The target was a DUF306 domain-containing protein from Microscilla.

Target sequence: MFTLSSCDATKEQDVTPVALDGTWQLIGYQGAAGKLEQNTENINENPIIAFKQGDYGGSTLHNAYTGSYTLINSQYLVLTTPVSTLTTESQWGVKFLESLPQAENYNIDNQLLYMTLKGGEVRMVFQKMK

Starting nanobody, numbered sequentially along the chain: QVQLVESGGGLVQAGGSLRLSCAASGSLSSNPIMGWYRQAPGKQRELVAVIVFGEYTFYADSVEGRSTISSDNAKNTVYLQLSSLKPEDTAVYYCNAFGVDRLNPGDFYNYWGQGTQVTVSS

In silico complex, binder last:
């Protein structure tokens, strides 16, 4: 007598979307009017962020930084306040590090990552790095 | 506790190359961010290169195109290859490793080496 056992594939994995994995470079802040505020005079000082297994981190190009993230329902992103290496930091880097824990949700569209900040009027815009 | 041990510093002629190594004496408990910083006399410590989560590399403008950071995650070791060295690269080079401490949620680990001198003669 031959009995087949089916594997039940209902075990849920981490709902972290794979599209968030990799590295992203900040290109600016976009307000309600749609204008992108950029660090045009110091183009090489745009921060980079990566996500891996519940950790986020990267470089402001003056400091390294890290923290933890949680994804909720594939659209909400919660970042803890980062810790950094505490060398001298630019105003653009300070703004970035202070903005990370203000993120509430994200959207990925055509190689761009958007993080909408608390209040809903400003979002950080990132370009995916290859 | 983890100790970072730097090696590979020394005296080198301008135009030459040097490879720095930094080995952690124990296991790091999460995805580490490791990197190299340098401090020349009378200057503030500055970032040179960072490798994030053993995978993603970032460089300061001053060394872009002249440096390569890499890691051997199995050995908790990070390397910095410097080439086309200039007298301006003369500094003490410090290794750093930090990350989220998953064994103590809410905590971070942050380790610095004692530094290794790099001197570039003209």
């Amino acid at each position: 007598m031959f009995t087949l056992s089916s594997c039940d594939a209902t075990k849920e994995q981490d709902v972290t979307p794979v599209a968030l994995d990799g590295t992203w470079q900040l290109i600016g802040y976009q307000g309600a009017a749609g204008k992108l505020e950029q660090n045009t005079e110091n183009i090489n000082e745009n921060p980079i962020i990566a996500f891996k297994q519940g950790d986020y981190g990267g470089s402001t190009l003056h400091n390294a930084y890290t923290g933890s993230y949680t994804l909720i329902n594939s659209q909400y992103l919660v970042l803890t306040t980062p810790v950094s290496t505490l060398t001298t930091e630019s105003q653009w880097g300070v703004k970035f590090l202070e903005s990370l824990p203000q993120a509430e949700n994200y959207n990925i569209d055509n190689q761009l990552l958007y993080m909408t900040l608390k209040g809903g009027e400003v979002r950080m815009v990132f370009q995916k790095m290859k | 506790q983890v100790q970072l041990v730097e090696s590979g510093g020394g005296l080198v002629q301008a135009g030459g190359s040097l490879r720095l190594s930094c080995a952690a004496s124990g296991s790091l408990s999460s995805n580490p961010i490791m990197g190299w910083y340098r401090q020349a006399p009378g200057k503030q410590r500055e970032l040179v290169a960072v490798i994030v989560f053993g995978e993603y590399t970032f460089y300061a403008d001053s060394v872009e195109g002249r440096s390569t950071i890499s890691s051997d995650n199995a050995k908790n070791t990070v390397y910095l290859q410097l080439s086309s060295l200039k007298p301006e690269d003369t500094a003490v080079y410090y290794c750093n490793a930090f990350g989220v401490d998953r064994l103590n949620p809410g905590d971070f680990y942050n380790y610095w080496g004692q530094g290794t001198q790099v001197t570039v003669s003209s």

Every structure described here, and every gain, loss or lack of change, was computed rather than measured.

## Variant 1

N31Y+I33L+F98H was a probable large impairment relative to the starting design, the first reference. There, binder N31 hydrogen-bonded to target K52, Q53 and D55, I33 touched target G57 and T66, and F98 lay across target A64–T66 and V83–T85. The variant could not be placed reliably on the target, so its new contacts were unknown.

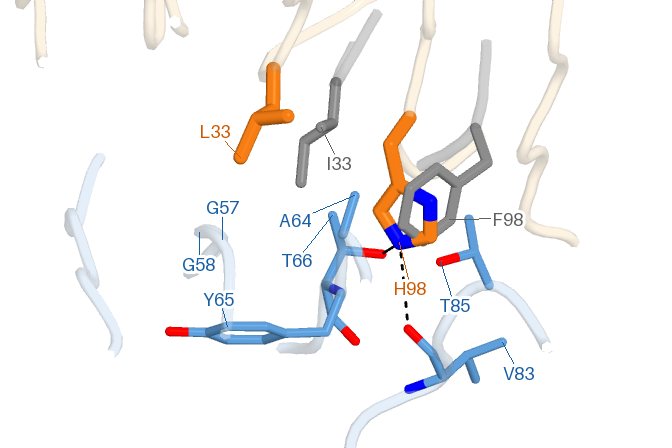
Binder F98H+I33L near target G57, T66 and V83, with old side chains gray, new ones orange and target residues blue. In every panel, a dashed line is a polar contact in that particular model; only those that persist from model to model count as bonds in the text.

## Variant 2

With S30H+V52W+F58M, binding was predicted to be severely compromised. Binder H30 gained a hydrogen bond to target D55, W52 reached target G57 as well as G58, and M58 added target L61 to I48 and S59. These added contacts did not explain the loss, although tryptophan may have been too bulky against the target's glycines.

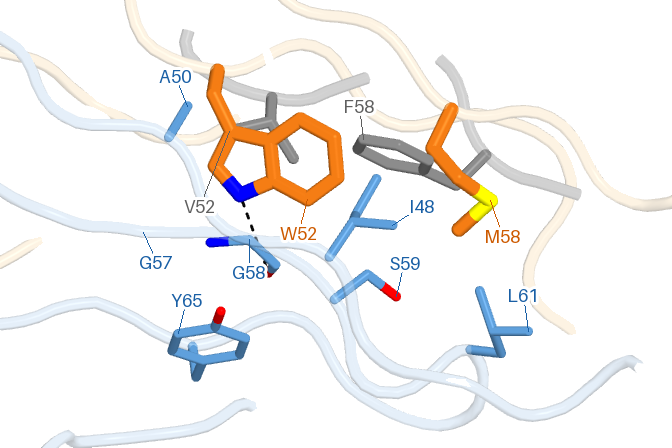
Binder V52W+F58M beside target I48, G57, G58 and L61.

## Variant 3

The change V52I+F58L left the predicted hold neither tighter nor looser. Binder I52 touched target G58 as valine had, while L58 kept target I48 and S59 and added L61. Position 58 apparently did not need an aromatic ring. The reference stayed the same.

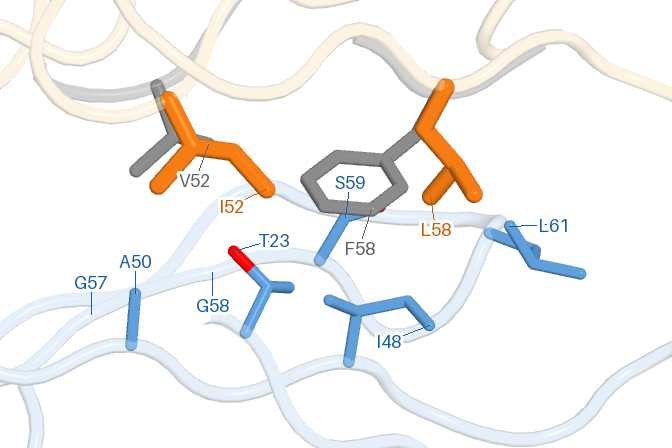
Binder V52I+F58L near target I48, G58, S59 and L61.

## Variant 4

I33V+F53V+F98A was a probable major impairment. In the reference, binder F53 covered target A50–K52, D55 and Y56, while F98 spanned neighboring target strands. Removing both rings and shortening binder I33 plausibly cost too much buried surface, but no dependable complex emerged to show this.

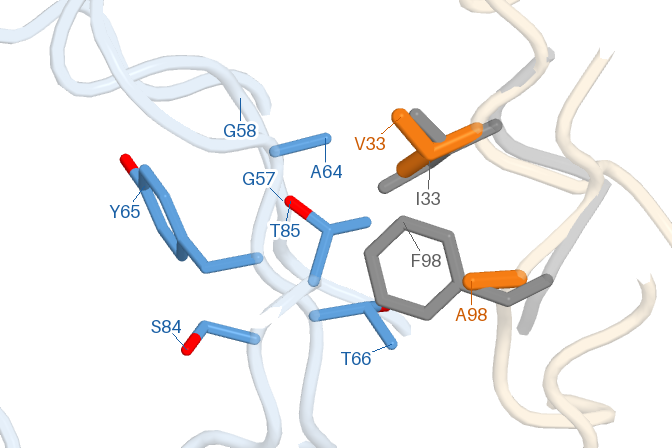
Binder I33V+F98A, laid onto the reference pose, near target G57, T66 and T85.

## Variant 5

With I33S+V50L+F58V, binding was expected to be essentially untouched. Binder S33 lost isoleucine's contacts with target G57 and T66, but L50 settled against target A64, which valine had only grazed. Binder V58 kept target I48 and S59. Elsewhere, binder F53 reached target G57, and binder D61 approached the likewise negative target E45. Gains and losses may have cancelled, and the mutations were not kept.

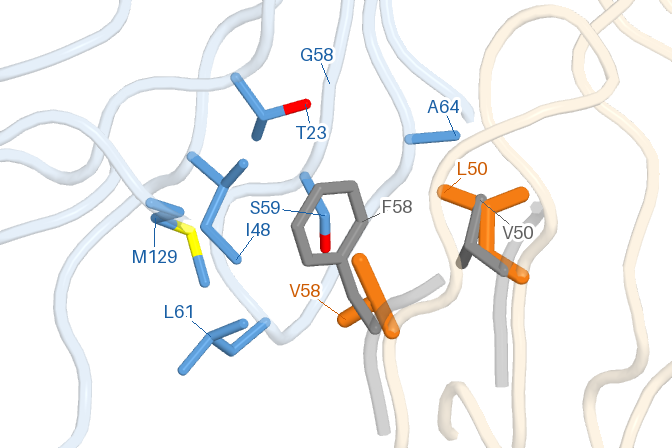
Binder V50L+F58V beside target I48, S59 and A64.

## Variant 6

The change F53W+F98W+R102G made the predicted hold far looser. Both of these broadly contacting phenylalanines were enlarged, and glycine could not keep binder R102's salt bridge to target D55. Crowding or the missing charge could have been responsible; the variant's placement was too uncertain to tell.

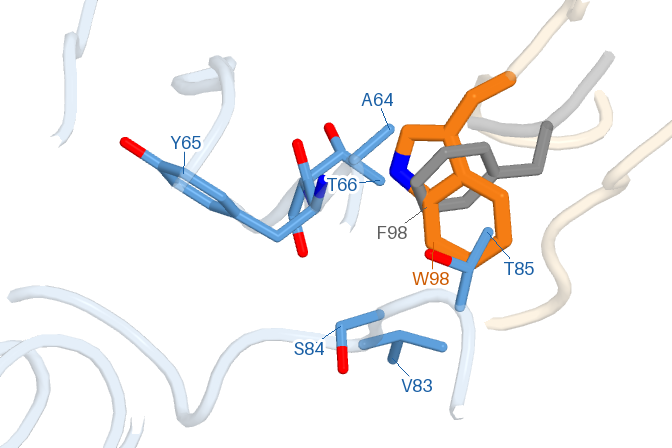
Binder F98W beside target A64–T66 and V83–T85.

## Variant 7

F53G+G99D+F108I was a probable severe impairment. It removed the binder's F53 side chain, put a charge where G99 had skimmed target T66, and replaced the ring resting on target V83. No trustworthy binding arrangement was found, leaving each a possible cause.

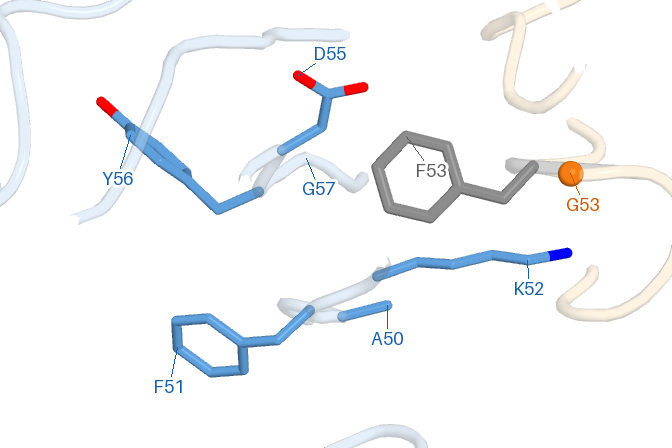
Binder F53G, laid onto the reference pose, near target A50, K52 and Y56.

## Variant 8

With F53K+F108I, binding was predicted to be badly compromised, and the new contacts could not be established. A flexible, charged lysine was plausibly a poor substitute for a flat ring over target A50–K52, D55 and Y56. However, variant 7 also carried F108I, so a cost at target V83 remained possible.

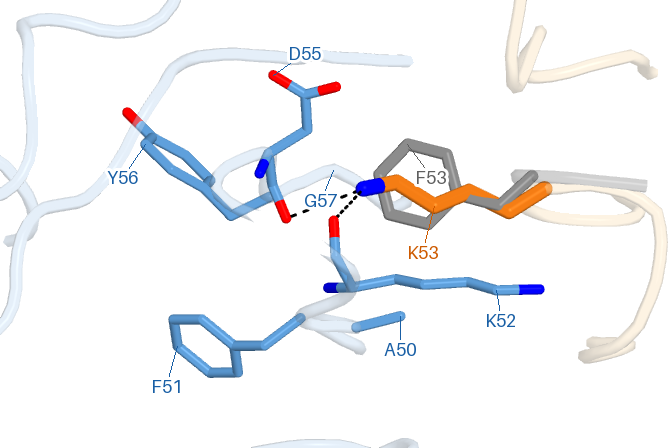
Binder F53K near target A50, K52, D55 and Y56.

## Variant 9

The change V52S+F53Y+R102L left the computed hold much looser, with no well-defined complex. Tyrosine added only a hydroxyl to the binder's ring, but serine reduced the nonpolar surface facing target G58, and leucine could not pair with the charge of target D55. The result therefore did not rule out tyrosine itself.

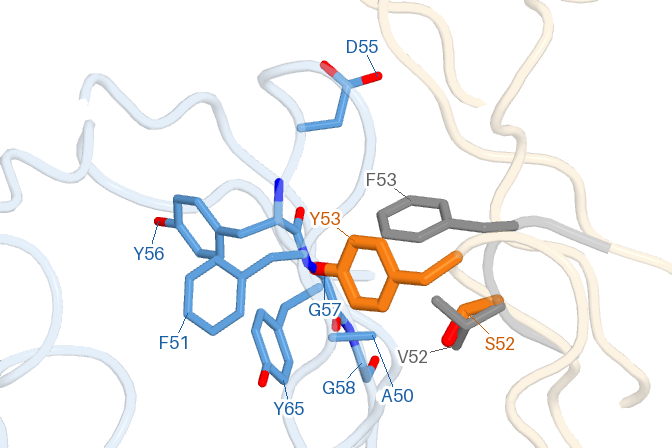
Binder V52S+F53Y, laid onto the reference pose, near target A50, D55 and G58.

## Variant 10

F58N+V100I+F108Y was a probable improvement. Binder N58 still touched target I48 and now hydrogen-bonded to target S59, whose hydroxyl plausibly suited an amide better than a phenyl ring. The slightly larger binder I100 stayed on target T66 and G67, and Y108 stayed on target V83. No mutation could be credited alone, and all three were carried forward in the new reference.

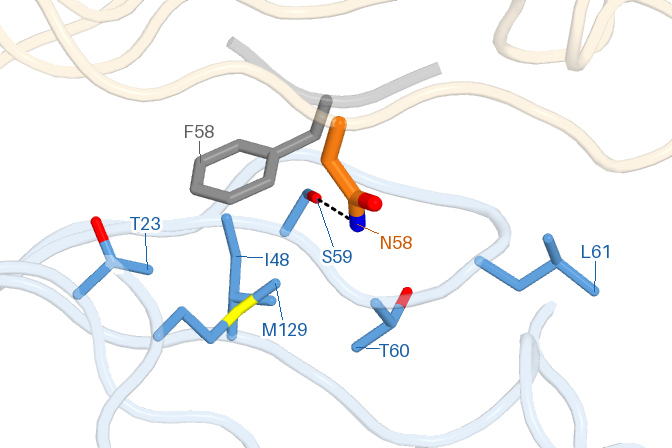
Binder F58N beside target I48, S59 and T60.

## Variant 11

With I33W+N58R+I100F, binding was expected to be heavily compromised. Binder W33 traded contact with target G57 and T66 for a hydrogen bond to the target G58 backbone. Binder R58 bonded to the backbone of target N44 and N46 instead of to S59, and F100 left target T66 and G67 for D55. The more distant links from binder Q44 and L47 to target T88 and N63 also vanished, suggesting that the added bulk had shifted the nanobody.

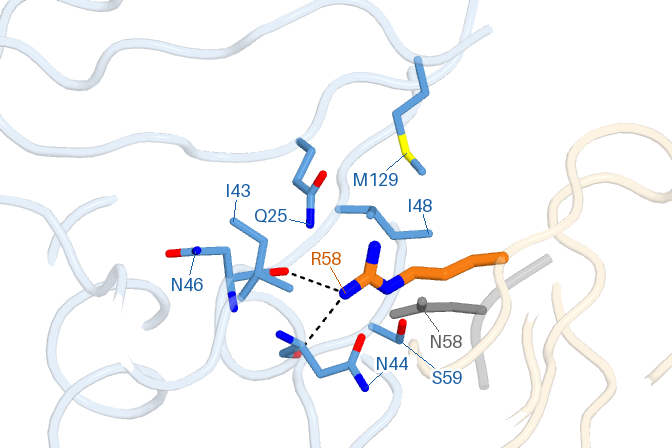
Binder N58R near target N44, N46, I48 and S59.

## Variant 12

The change Y56P+F98T loosened the predicted hold. Binder Y56 had rested on target G22, T23 and A50, whereas proline made no lasting contact. Binder T98 only brushed target T66, V83 and T85, which phenylalanine had covered. New contacts, including a hydrogen bond from binder N58 to the target T60 backbone, apparently did not repay the lost packing.

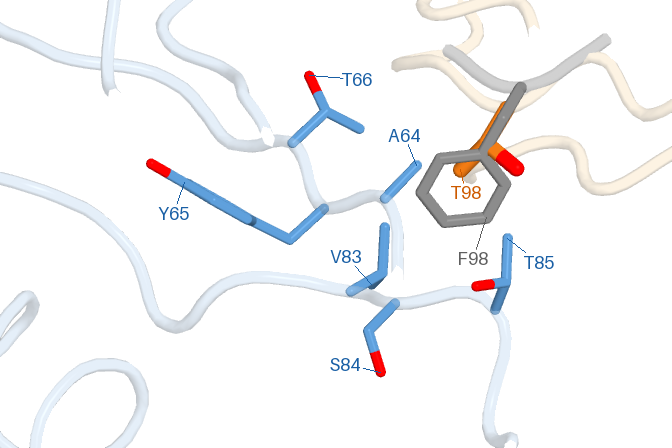
Binder F98T beside target T66, V83 and T85.

## Variant 13

N31D+I100V+R102G was a probable impairment. Binder D31 gained a salt bridge to target K52 but lost the hydrogen bond to target D55. Glycine removed binder R102's links to target D55 and the Q53 backbone, while V100 scarcely reached target T66. Leaving target D55 without these partners, near a new negative charge, may have outweighed the new ion pair.

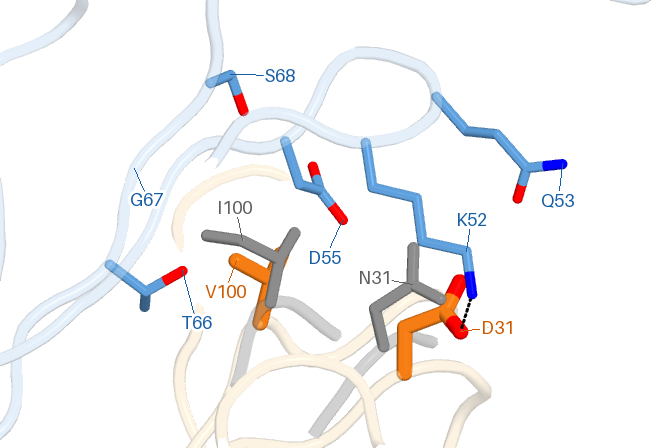
Binder N31D+I100V near target K52, D55, T66 and G67.

## Variant 14

With V50Y+F53M, binding was predicted to be strongly compromised. Binder M53 kept phenylalanine's neighbors and added a backbone hydrogen bond to target K52. Binder Y50 hydrogen-bonded to target S59, which valine had simply touched, and reached target A64. However, binder Y37 lost its hydrogen bonds to target A64 and T85, and I33 moved off target G57. Local gains may have come at the expense of the surrounding fit.

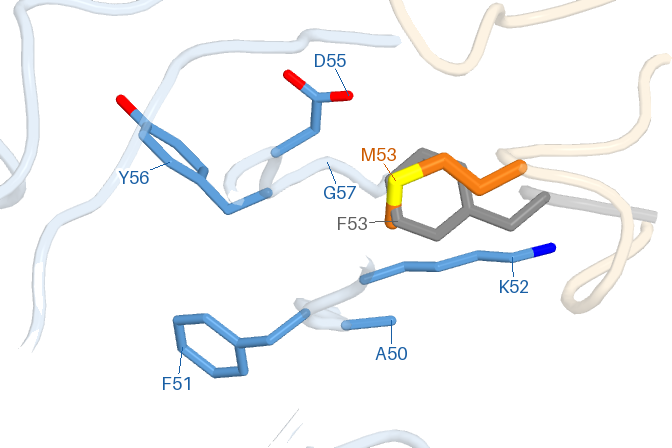
Binder F53M beside target A50, K52, D55 and Y56.

## Variant 15

The change V52I+F98I tightened the predicted hold. Binder I52 reached target I48 in addition to G58. Binder I98 kept target V83 and S84 but gave up Y65, T66 and T85, while binder W112 came to rest on target T85. A compact hydrophobic residue at 98 may have let its neighbors settle better. V52I had also appeared in the neutral variant 3, but neither mutation was tested alone. Both entered the reference.

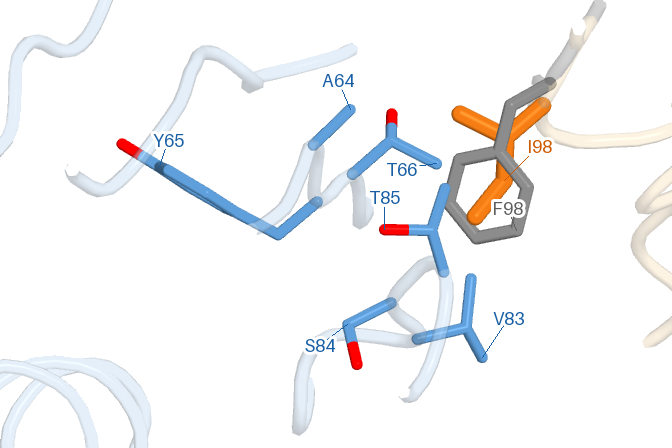
Binder F98I beside target T66, V83, S84 and T85.

## Variant 16

S30G+P32N+D101N was a probable wash. Binder S30 had only grazed target Q53, and neither P32, D101 nor any of the replacements engaged the target consistently, which likely explained the indifference. Binder I33 picked up target A64, but the reference was retained.

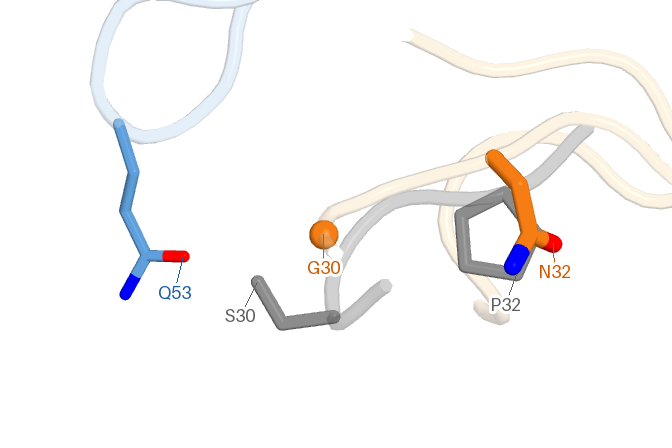
Binder S30G+P32N near target Q53.

## The resulting design

The best design was variant 15, which carried V52I+F58N+F98I+V100I+F108Y. It formed a confidently modelled complex and was predicted to bind far better than the starting nanobody.

Final sequence: QVQLVESGGGLVQAGGSLRLSCAASGSLSSNPIMGWYRQAPGKQRELVAVIIFGEYTNYADSVEGRSTISSDNAKNTVYLQLSSLKPEDTAVYYCNAIGIDRLNPGDYYNYWGQGTQVTVSS

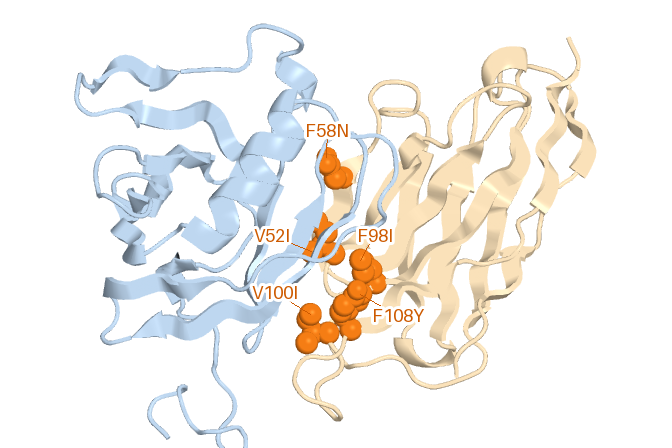
The whole final complex, with the target pale blue, the binder pale orange and side chains that differ from the start as orange spheres.

The predictions favored hydrophobic cover over the target's strands, supported by well-placed polar groups. Binder F53 lay over target A50–K52, D55 and Y56, and every variant replacing it fared far worse, though always alongside other mutations. Tyrosine at binder 56 covered target G22, T23 and A50, and another at 108 met target V83. Isoleucine was the favored residue at binder 52, 98 and 100, within the combinations tried. Binder position 58 tolerated leucine or valine, but the best design used asparagine to hydrogen-bond to target S59.

Among the other polar contacts, the predictions favored keeping binder N31 and the positive R102 around target D55, along with the framework hydrogen bonds from Y37 to target A64 and T85 and from Q44 to target T88. They disfavored combinations that put bulky aromatics at binder 33, 50, 52 or 100, made position 98 small, polar or as large as tryptophan, or left target D55 without its partners. Extra contacts alone did not ensure a better predicted binder.